An antibody Fv against the chromosome segregation protein ParM

The surface of ParM covered by this antibody Fv consisted mainly of beta strands and the loop joining them, with helices alongside. It was rich in lysine and arginine, interspersed with aromatic and aliphatic side chains. Nothing here was measured by experiment; structures and binding effects alike were computed.

The target, from Enterobacteriaceae, was: MNNANMLEDGTEHRLERFSRIQKDALVLLLLCKEKGTAIVPFTRLLGFINSVPDCQVVAESNLRKSLKTLQQNGYVWKYRNKNDLTVSFELTSSGELQATSFRVRRLEAWGQADE

The starting design was: VH: EVQLVESGGGLVQPGGSLRLSCAASGFTFRFYRMNWVRQAPGKGLEWVGEIQIKADGYTTHYAESVKGRFTISRDDSKNSLYLQMNSLKTEDTAVYYCARGGDGEPTEGRYIPTGNPWGQGTTVTVSS VL: DIVMTQTPLSLSVTPGQPASISCKSSQSVEDDVGDIELNWVLQKPGQSPQRLIYEASNRASGVPDRFSGSGSGTDFTLKISRVEAEDVGVYYCMQDYAVWTFGQGTKLEIK

A model of the two together, with the target as the first chain:
Amino acid sequence: MNNANMLEDGTEHRLERFSRIQKDALVLLLLCKEKGTAIVPFTRLLGFINSVPDCQVVAESNLRKSLKTLQQNGYVWKYRNKNDLTVSFELTSSGELQATSFRVRRLEAWGQADE
Amino acid sequence: EVQLVESGGGLVQPGGSLRLSCAASGFTFRFYRMNWVRQAPGKGLEWVGEIQIKADGYTTHYAESVKGRFTISRDDSKNSLYLQMNSLKTEDTAVYYCARGGDGEPTEGRYIPTGNPWGQGTTVTVSS
Amino acid sequence: DIVMTQTPLSLSVTPGQPASISCKSSQSVEDDVGDIELNWVLQKPGQSPQRLIYEASNRASGVPDRFSGSGSGTDFTLKISRVEAEDVGVYYCMQDYAVWTFGQGTKLEIK
Repeated sequence: MNNANMLEDGTEHRLERFSRIQKDALVLLLLCKEKGTAIVPFTRLLGFINSVPDCQVVAESNLRKSLKTLQQNGYVWKYRNKNDLTVSFELTSSGELQATSFRVRRLEAWGQADE
Repeated sequence: EVQLVESGGGLVQPGGSLRLSCAASGFTFRFYRMNWVRQAPGKGLEWVGEIQIKADGYTTHYAESVKGRFTISRDDSKNSLYLQMNSLKTEDTAVYYCARGGDGEPTEGRYIPTGNPWGQGTTVTVSS
Repeated sequence: DIVMTQTPLSLSVTPGQPASISCKSSQSVEDDVGDIELNWVLQKPGQSPQRLIYEASNRASGVPDRFSGSGSGTDFTLKISRVEAEDVGVYYCMQDYAVWTFGQGTKLEIK
């Protein structure tokens, strides 16, 4: 069974608190995965995060920093497509768990509940 | 610990074929792009080719010097990387290394893998 | 292909003294999210290559803190603050932004 990278306990970084941008990125990745797109290009994610209602415009640099923090703490994988050099992100198992924990509240904040 | 172990090298005549293997352990093999790198005697490191992950359709890329003669494949269920070398030339004589790519570094809130992302190498000698 | 140019190609250092190796890329190796795909690799005599630095400045696990990497854009530097006998070998910069390319190598010797 090869389902876990780093199957042993070691030094790890784990976020105790998540910013709004980090929560939104995780939930958006989860929603994309639910619709069949697990690997999401950065530019699409930036577009999605800026299309949610009732949120402040997220600068490209702030999303970059948030994704780097999520990557460094084990919530997302980063890919670079070697054909066109685009960068994309996918949830890890830990990221999926965290995104699930945020899902209901973030969808309510966006007004995506059936109102 | 990350370990990569190459095998399958040997002496072969020009025009011959060899298949190299690379056995991986200590990390989740399927998450990583894998590379072959060679080093001719007394020379520097030369990239041979790469194979990407399942999500990218296992796409391969090759150095121009080997394109059409070498084929890279992987078996994620066996944690193994392969290099099929056909139509070998004397200039293919080298130590061949497998090496793990940097993309997809394991960061699931867990220990960053230690160890060398390069194997020990296997020697291919192409001569009459 | 991205050309990687190292200087110097050979370096002879008295034990305990610092060493510095330069690497220049023919184009940026920084991706869309700002990560610099520049690595340093050491090949000790008779050994396989080993990773020293990834993403320009991060030491690989087990690499002593006397090794440091820096740089941005197309100019990168590996520094050894105090060279020890075990540091002899050939140092390569390489980029993982596109298909891998290596610098020519810098041979470090003890004087």

Numbering runs sequentially along each chain. Binder residues are marked heavy or light, and all others belong to the target.

In the first step, following the introduction of serine in place of light Glu55, the binder was predicted to hold the target less tightly. This CDR-L2 glutamate had formed a salt bridge with Lys68, which a short, neutral serine presumably could not replace, although the variant gave no reliable pose. The starting design remained the current lead.

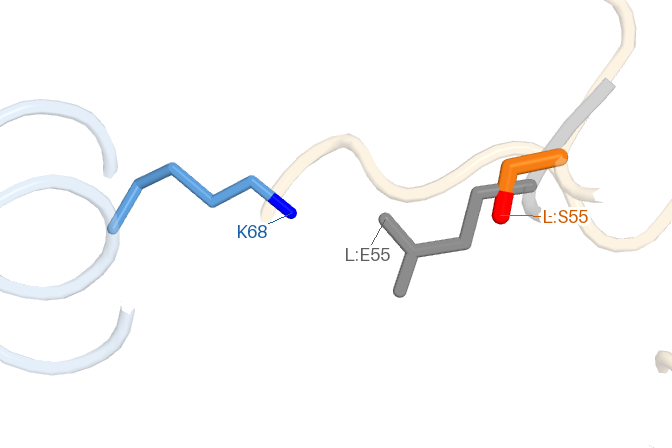
Serine in place of light Glu55 near target Lys68, with the old side chain gray, the new one orange and target residues blue. Only one of the repeated predictions is pictured each time, with dashes for its possible hydrogen bonds; the text follows the consensus of the predictions, so the two can differ.

For glutamate in place of light Asp32, predicted binding was higher. This CDR-L1 position kept its backbone hydrogen bond to Arg64, and now also lay against Thr86 and Val87 and hydrogen-bonded to the Val87 backbone. The extra methylene probably brought the same charge within reach of the strand. The mutation was carried forward.

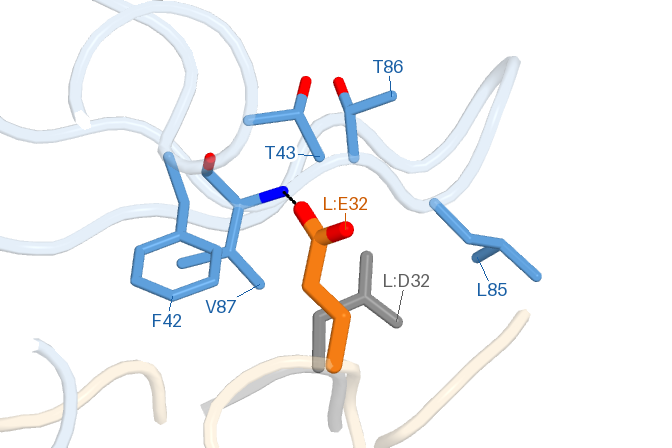
Glutamate in place of light Asp32, with target Phe42, Thr86 and Val87.

Tryptophan in place of light Asp35 greatly weakened predicted binding and was discarded. The CDR-L1 aspartate had paired with both Lys68 and Lys78. The variant could not be placed with confidence, but a bulky, uncharged ring seemed ill suited to a site between lysines.

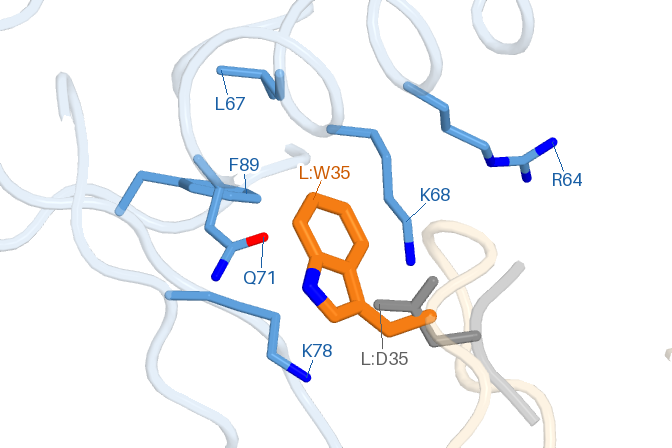
Tryptophan in place of light Asp35, with target Arg64, Lys68 and Lys78.

Once isoleucine was in the sequence in place of heavy Asp103, computed affinity was lower, and the current lead stood. This CDR-H3 position still touched Tyr79 but lost its salt bridge to Arg80. The pose shifted, parting heavy Tyr32 from Trp77 and heavy Glu50 from Lys82. Accommodating a branched hydrophobic side chain may have cost more than losing the charge.

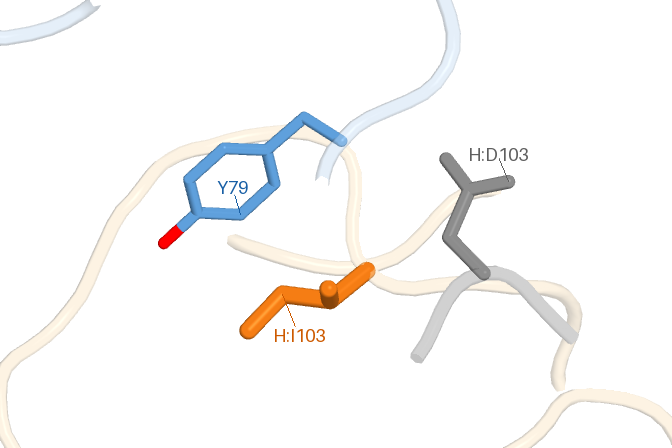
Isoleucine in place of heavy Asp103 near target Tyr79, with the old binder laid onto the new pose.

The variant with threonine in place of heavy Arg33 was predicted to destabilize the complex and was set aside. Despite sitting near the like charges of Arg80 and Lys82, the CDR-H1 arginine had hydrogen-bonded to the Arg80 backbone and rested against Lys82. Threonine made no lasting contact, and light Asp96 lost a backbone hydrogen bond to Lys82. The arginine's reach apparently outweighed any repulsion.

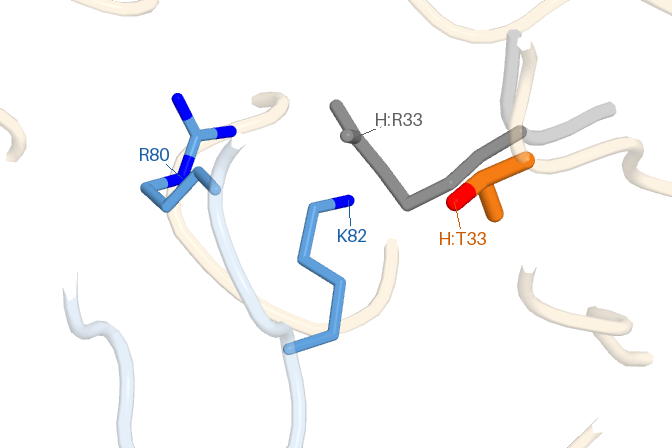
Threonine in place of heavy Arg33, with target Arg80 and Lys82.

Once aspartate was introduced in place of light Tyr97, the modelled interaction weakened sharply, so tyrosine stayed. This CDR-L3 residue had leaned on Leu85 and made a backbone hydrogen bond to Arg80. No dependable pose emerged to explain the size of the loss; perhaps a carboxylate held so near the main chain disturbed the loop.

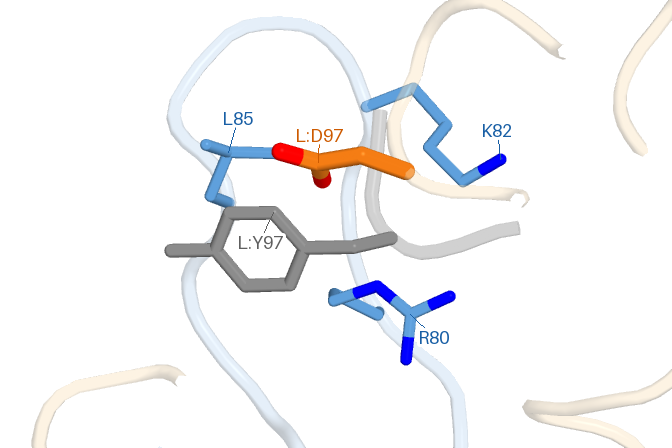
Aspartate in place of light Tyr97, laid onto the earlier design's pose, with target Arg80, Lys82 and Leu85.

With histidine in place of heavy Phe31, the binder was expected to bind more tightly. The CDR-H1 phenylalanine had touched only Trp77, whereas histidine met both Trp77 and Tyr79 and hydrogen-bonded to the latter. Heavy Pro106 also gained contact with Gly74 and Thr92. A polar ring plausibly suited aromatic partners with polar groups of their own. This variant became the current lead.

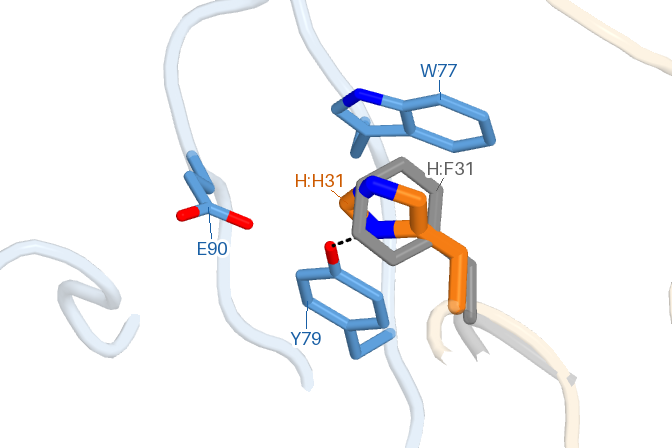
Histidine in place of heavy Phe31, with target Trp77, Tyr79 and Glu90.

For phenylalanine in place of heavy Asp56, computed binding was higher. The CDR-H2 aspartate had engaged only Asn81. Phenylalanine gave up a hydrogen bond there but spread across Tyr79, Arg80 and Asn81, while heavy Gln52 formed its own hydrogen bond to Asn81. The broader packing thus seemed to come at little polar cost, and the mutation was kept.

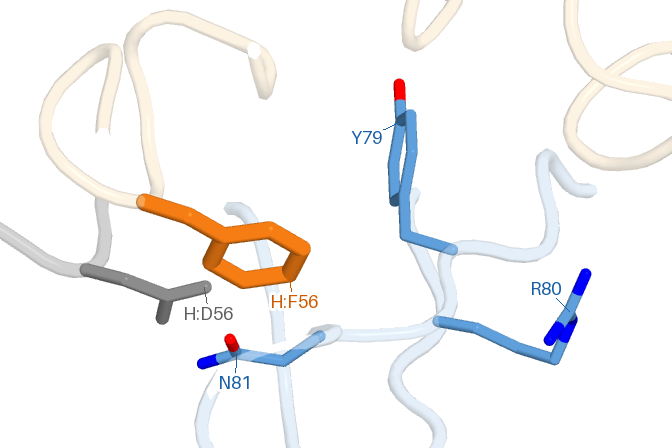
Phenylalanine in place of heavy Asp56, with target Tyr79, Arg80 and Asn81.

Glutamate in place of heavy Pro106 had essentially no effect on predicted binding and was not adopted. The CDR-H3 proline had rested on Gly74 and Trp77, whereas glutamate found no regular partner, suggesting that this packing contributed little.

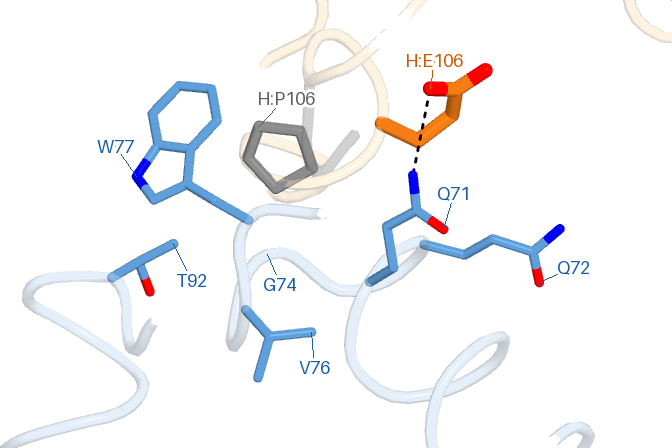
Glutamate in place of heavy Pro106, with target Gly74, Trp77 and Thr92.

Once glutamine stood in place of heavy Arg110, predicted affinity was about unchanged, and the current lead was retained. The CDR-H3 arginine had touched Glu12, while glutamine made no persistent contact. Despite the opposite charges, that pairing appeared dispensable.

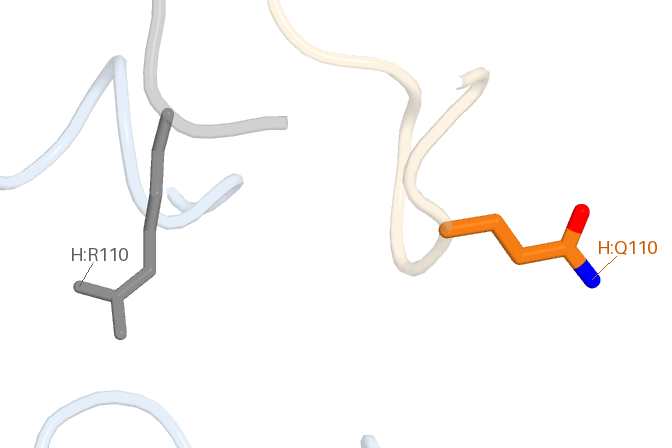
Glutamine in place of heavy Arg110, with the old binder laid onto the new pose and no target residue near enough to draw.

The variant with glutamate in place of heavy Asp103 was computed to be neutral for binding and was not kept. In the current lead, aspartate held Arg80 by a salt bridge and a hydrogen bond to its backbone. Glutamate maintained neither, and heavy Phe56 and light Tyr97 also lost contacts with Arg80. New packing of heavy His61 against Asn83 and heavy Tyr111 against Gln72 may have compensated.

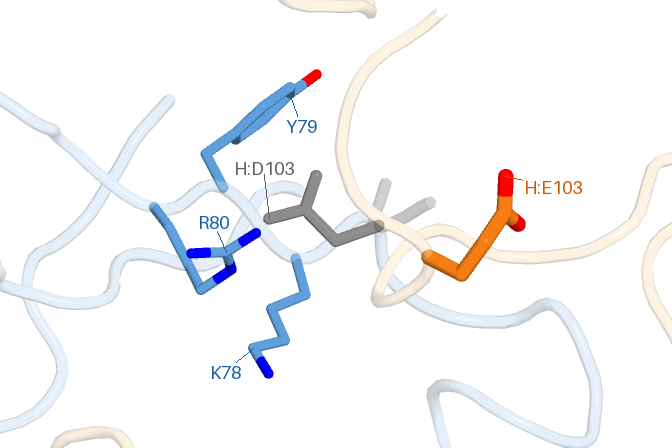
Glutamate in place of heavy Asp103, with target Lys78, Tyr79 and Arg80.

Once asparagine was introduced in place of heavy Tyr111, the predicted interaction persisted much as before. The CDR-H3 tyrosine had only grazed Thr11, and asparagine had no consistent partner, so there was probably little to lose. The current lead stood.

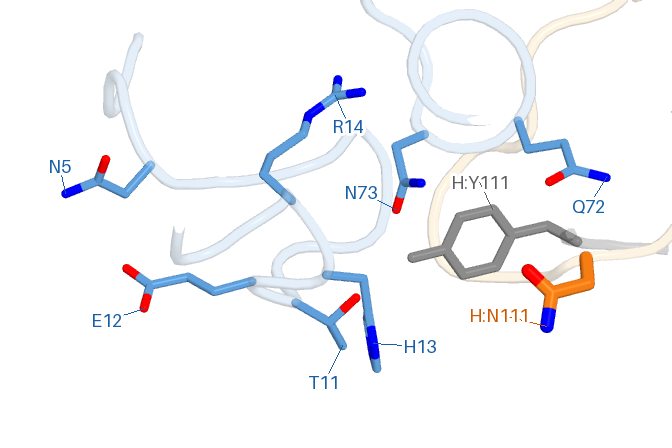
Asparagine in place of heavy Tyr111, with target Thr11, Glu12 and His13.

Following the step to serine in place of heavy Asp103, the binder was expected to bind about as tightly as the current lead, which stayed. Serine gave up the bonds to Arg80 and merely brushed Lys78. This suggested that the charge was optional, and that isoleucine, though tried in an earlier lead, had suffered from its shape or hydrophobicity.

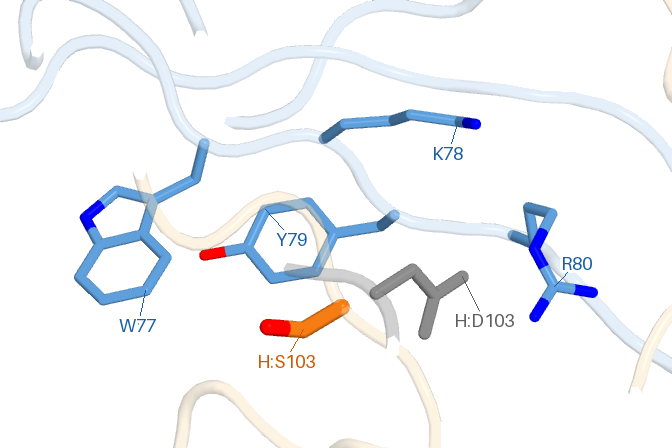
Serine in place of heavy Asp103, with target Lys78, Tyr79 and Arg80.

For isoleucine in place of heavy Gly104, modelled binding held steady, and glycine was retained. A main-chain hydrogen bond between this CDR-H3 position and Lys78 disappeared, while heavy Arg110 gained a salt bridge to Glu12, possibly offsetting the loss.

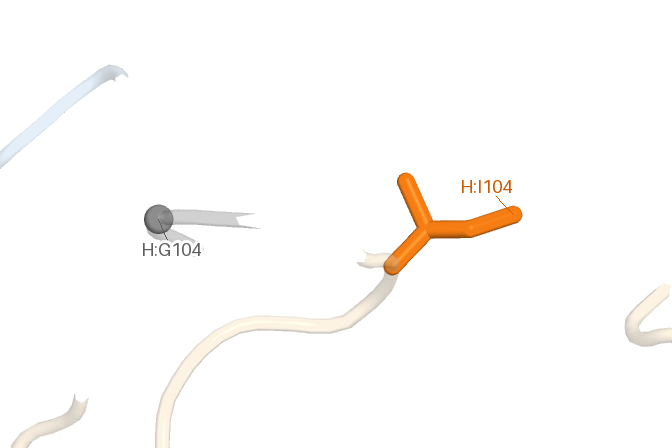
Isoleucine in place of heavy Gly104, with the old binder laid onto the new pose and no target residue near enough to draw.

Leucine in place of heavy Tyr111 had no appreciable effect on predicted binding and was left out. The glancing contact with Thr11 vanished, as did the packing of heavy Phe56 against Arg80. With both polar and aliphatic replacements tolerated, the position looked peripheral.

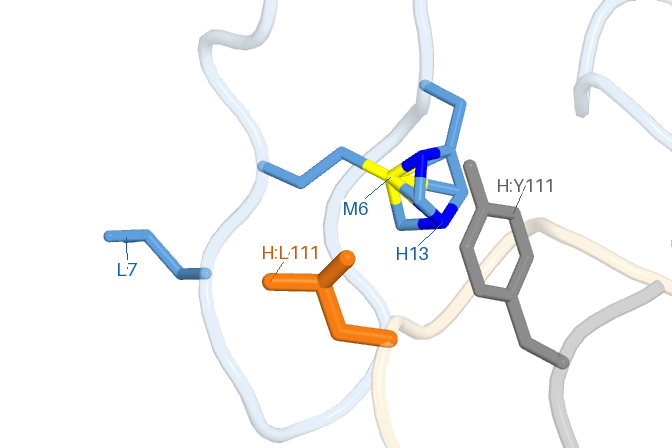
Leucine in place of heavy Tyr111 near target Met6, Leu7 and His13, with the old binder laid onto the new pose.

Once isoleucine was in place of heavy Thr107, expected affinity was much the same, so threonine stayed. This CDR-H3 residue had skimmed Gln71, Gln72 and Gly74. Isoleucine settled against Gln72 and Asn73, but heavy Pro106 left Gly74, in what seemed an even exchange.

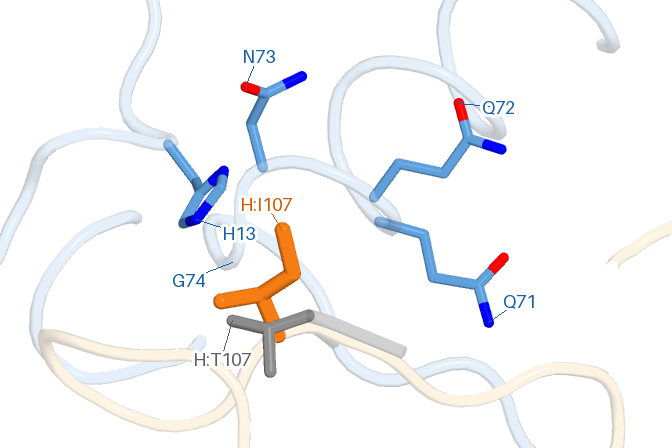
Isoleucine in place of heavy Thr107, with target Gln71, Gln72, Asn73 and Gly74.

The variant with glutamate in place of light Tyr97 was predicted to be neutral for binding and was not taken forward. It lost the backbone hydrogen bond to Arg80 and only brushed Arg80, Lys82 and Leu85. Neither ring loss nor negative charge alone therefore seemed to explain the aspartate result; side-chain length, or the mutations adopted since, may have made the difference.

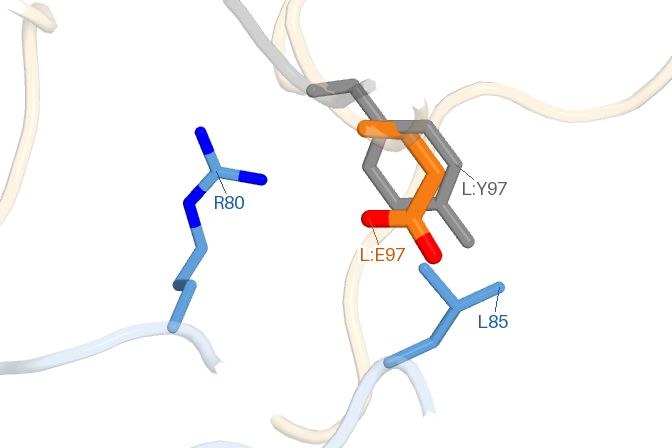
Glutamate in place of light Tyr97, with target Arg80 and Leu85.

The best design of the series combined glutamate in place of light Asp32, histidine in place of heavy Phe31 and phenylalanine in place of heavy Asp56. Its interface was modelled with confidence, and its predicted binding was far better than that of the starting design.

Its sequence was: VH: EVQLVESGGGLVQPGGSLRLSCAASGFTFRHYRMNWVRQAPGKGLEWVGEIQIKAFGYTTHYAESVKGRFTISRDDSKNSLYLQMNSLKTEDTAVYYCARGGDGEPTEGRYIPTGNPWGQGTTVTVSS VL: DIVMTQTPLSLSVTPGQPASISCKSSQSVEDEVGDIELNWVLQKPGQSPQRLIYEASNRASGVPDRFSGSGSGTDFTLKISRVEAEDVGVYYCMQDYAVWTFGQGTKLEIK

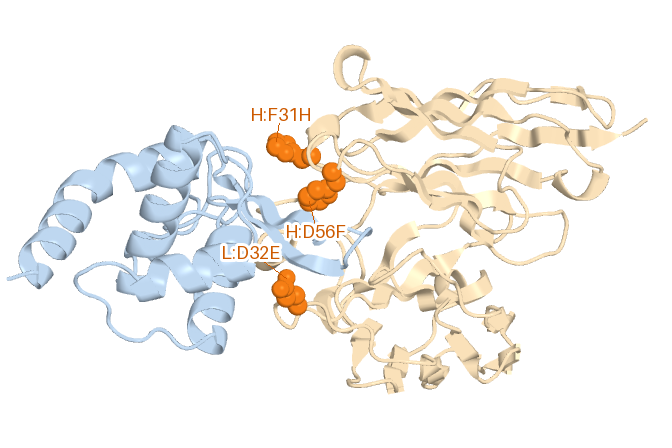
The whole final complex, with the target pale blue, the binder pale orange and the side chains that differ from the start as orange spheres.

Overall, the predictions favored acidic light-chain residues facing the target's basic surface, notably light Asp35 against Lys68 and Lys78, and light Glu55 against Lys68. Light Asp31, light Glu37 and light Asp96 extended this network across Lys78, Arg80 and Lys82, but were never varied. Along the strands, the predictions favored reach and packing: glutamate at light 32 to meet the Val87 backbone, a hydrogen-bonding ring at heavy 31 beside Trp77 and Tyr79, an aromatic face at heavy 56 over Tyr79 to Asn81, and arginine at heavy 33 despite the nearby positive charge.

Most mutations in CDR-H3 made little predicted difference, even when they removed visible contacts. The changes to avoid, by these predictions, were serine at light 55, a bulky neutral residue at light 35, aspartate at light 97, a short side chain at heavy 33 and a branched hydrophobic one at heavy 103.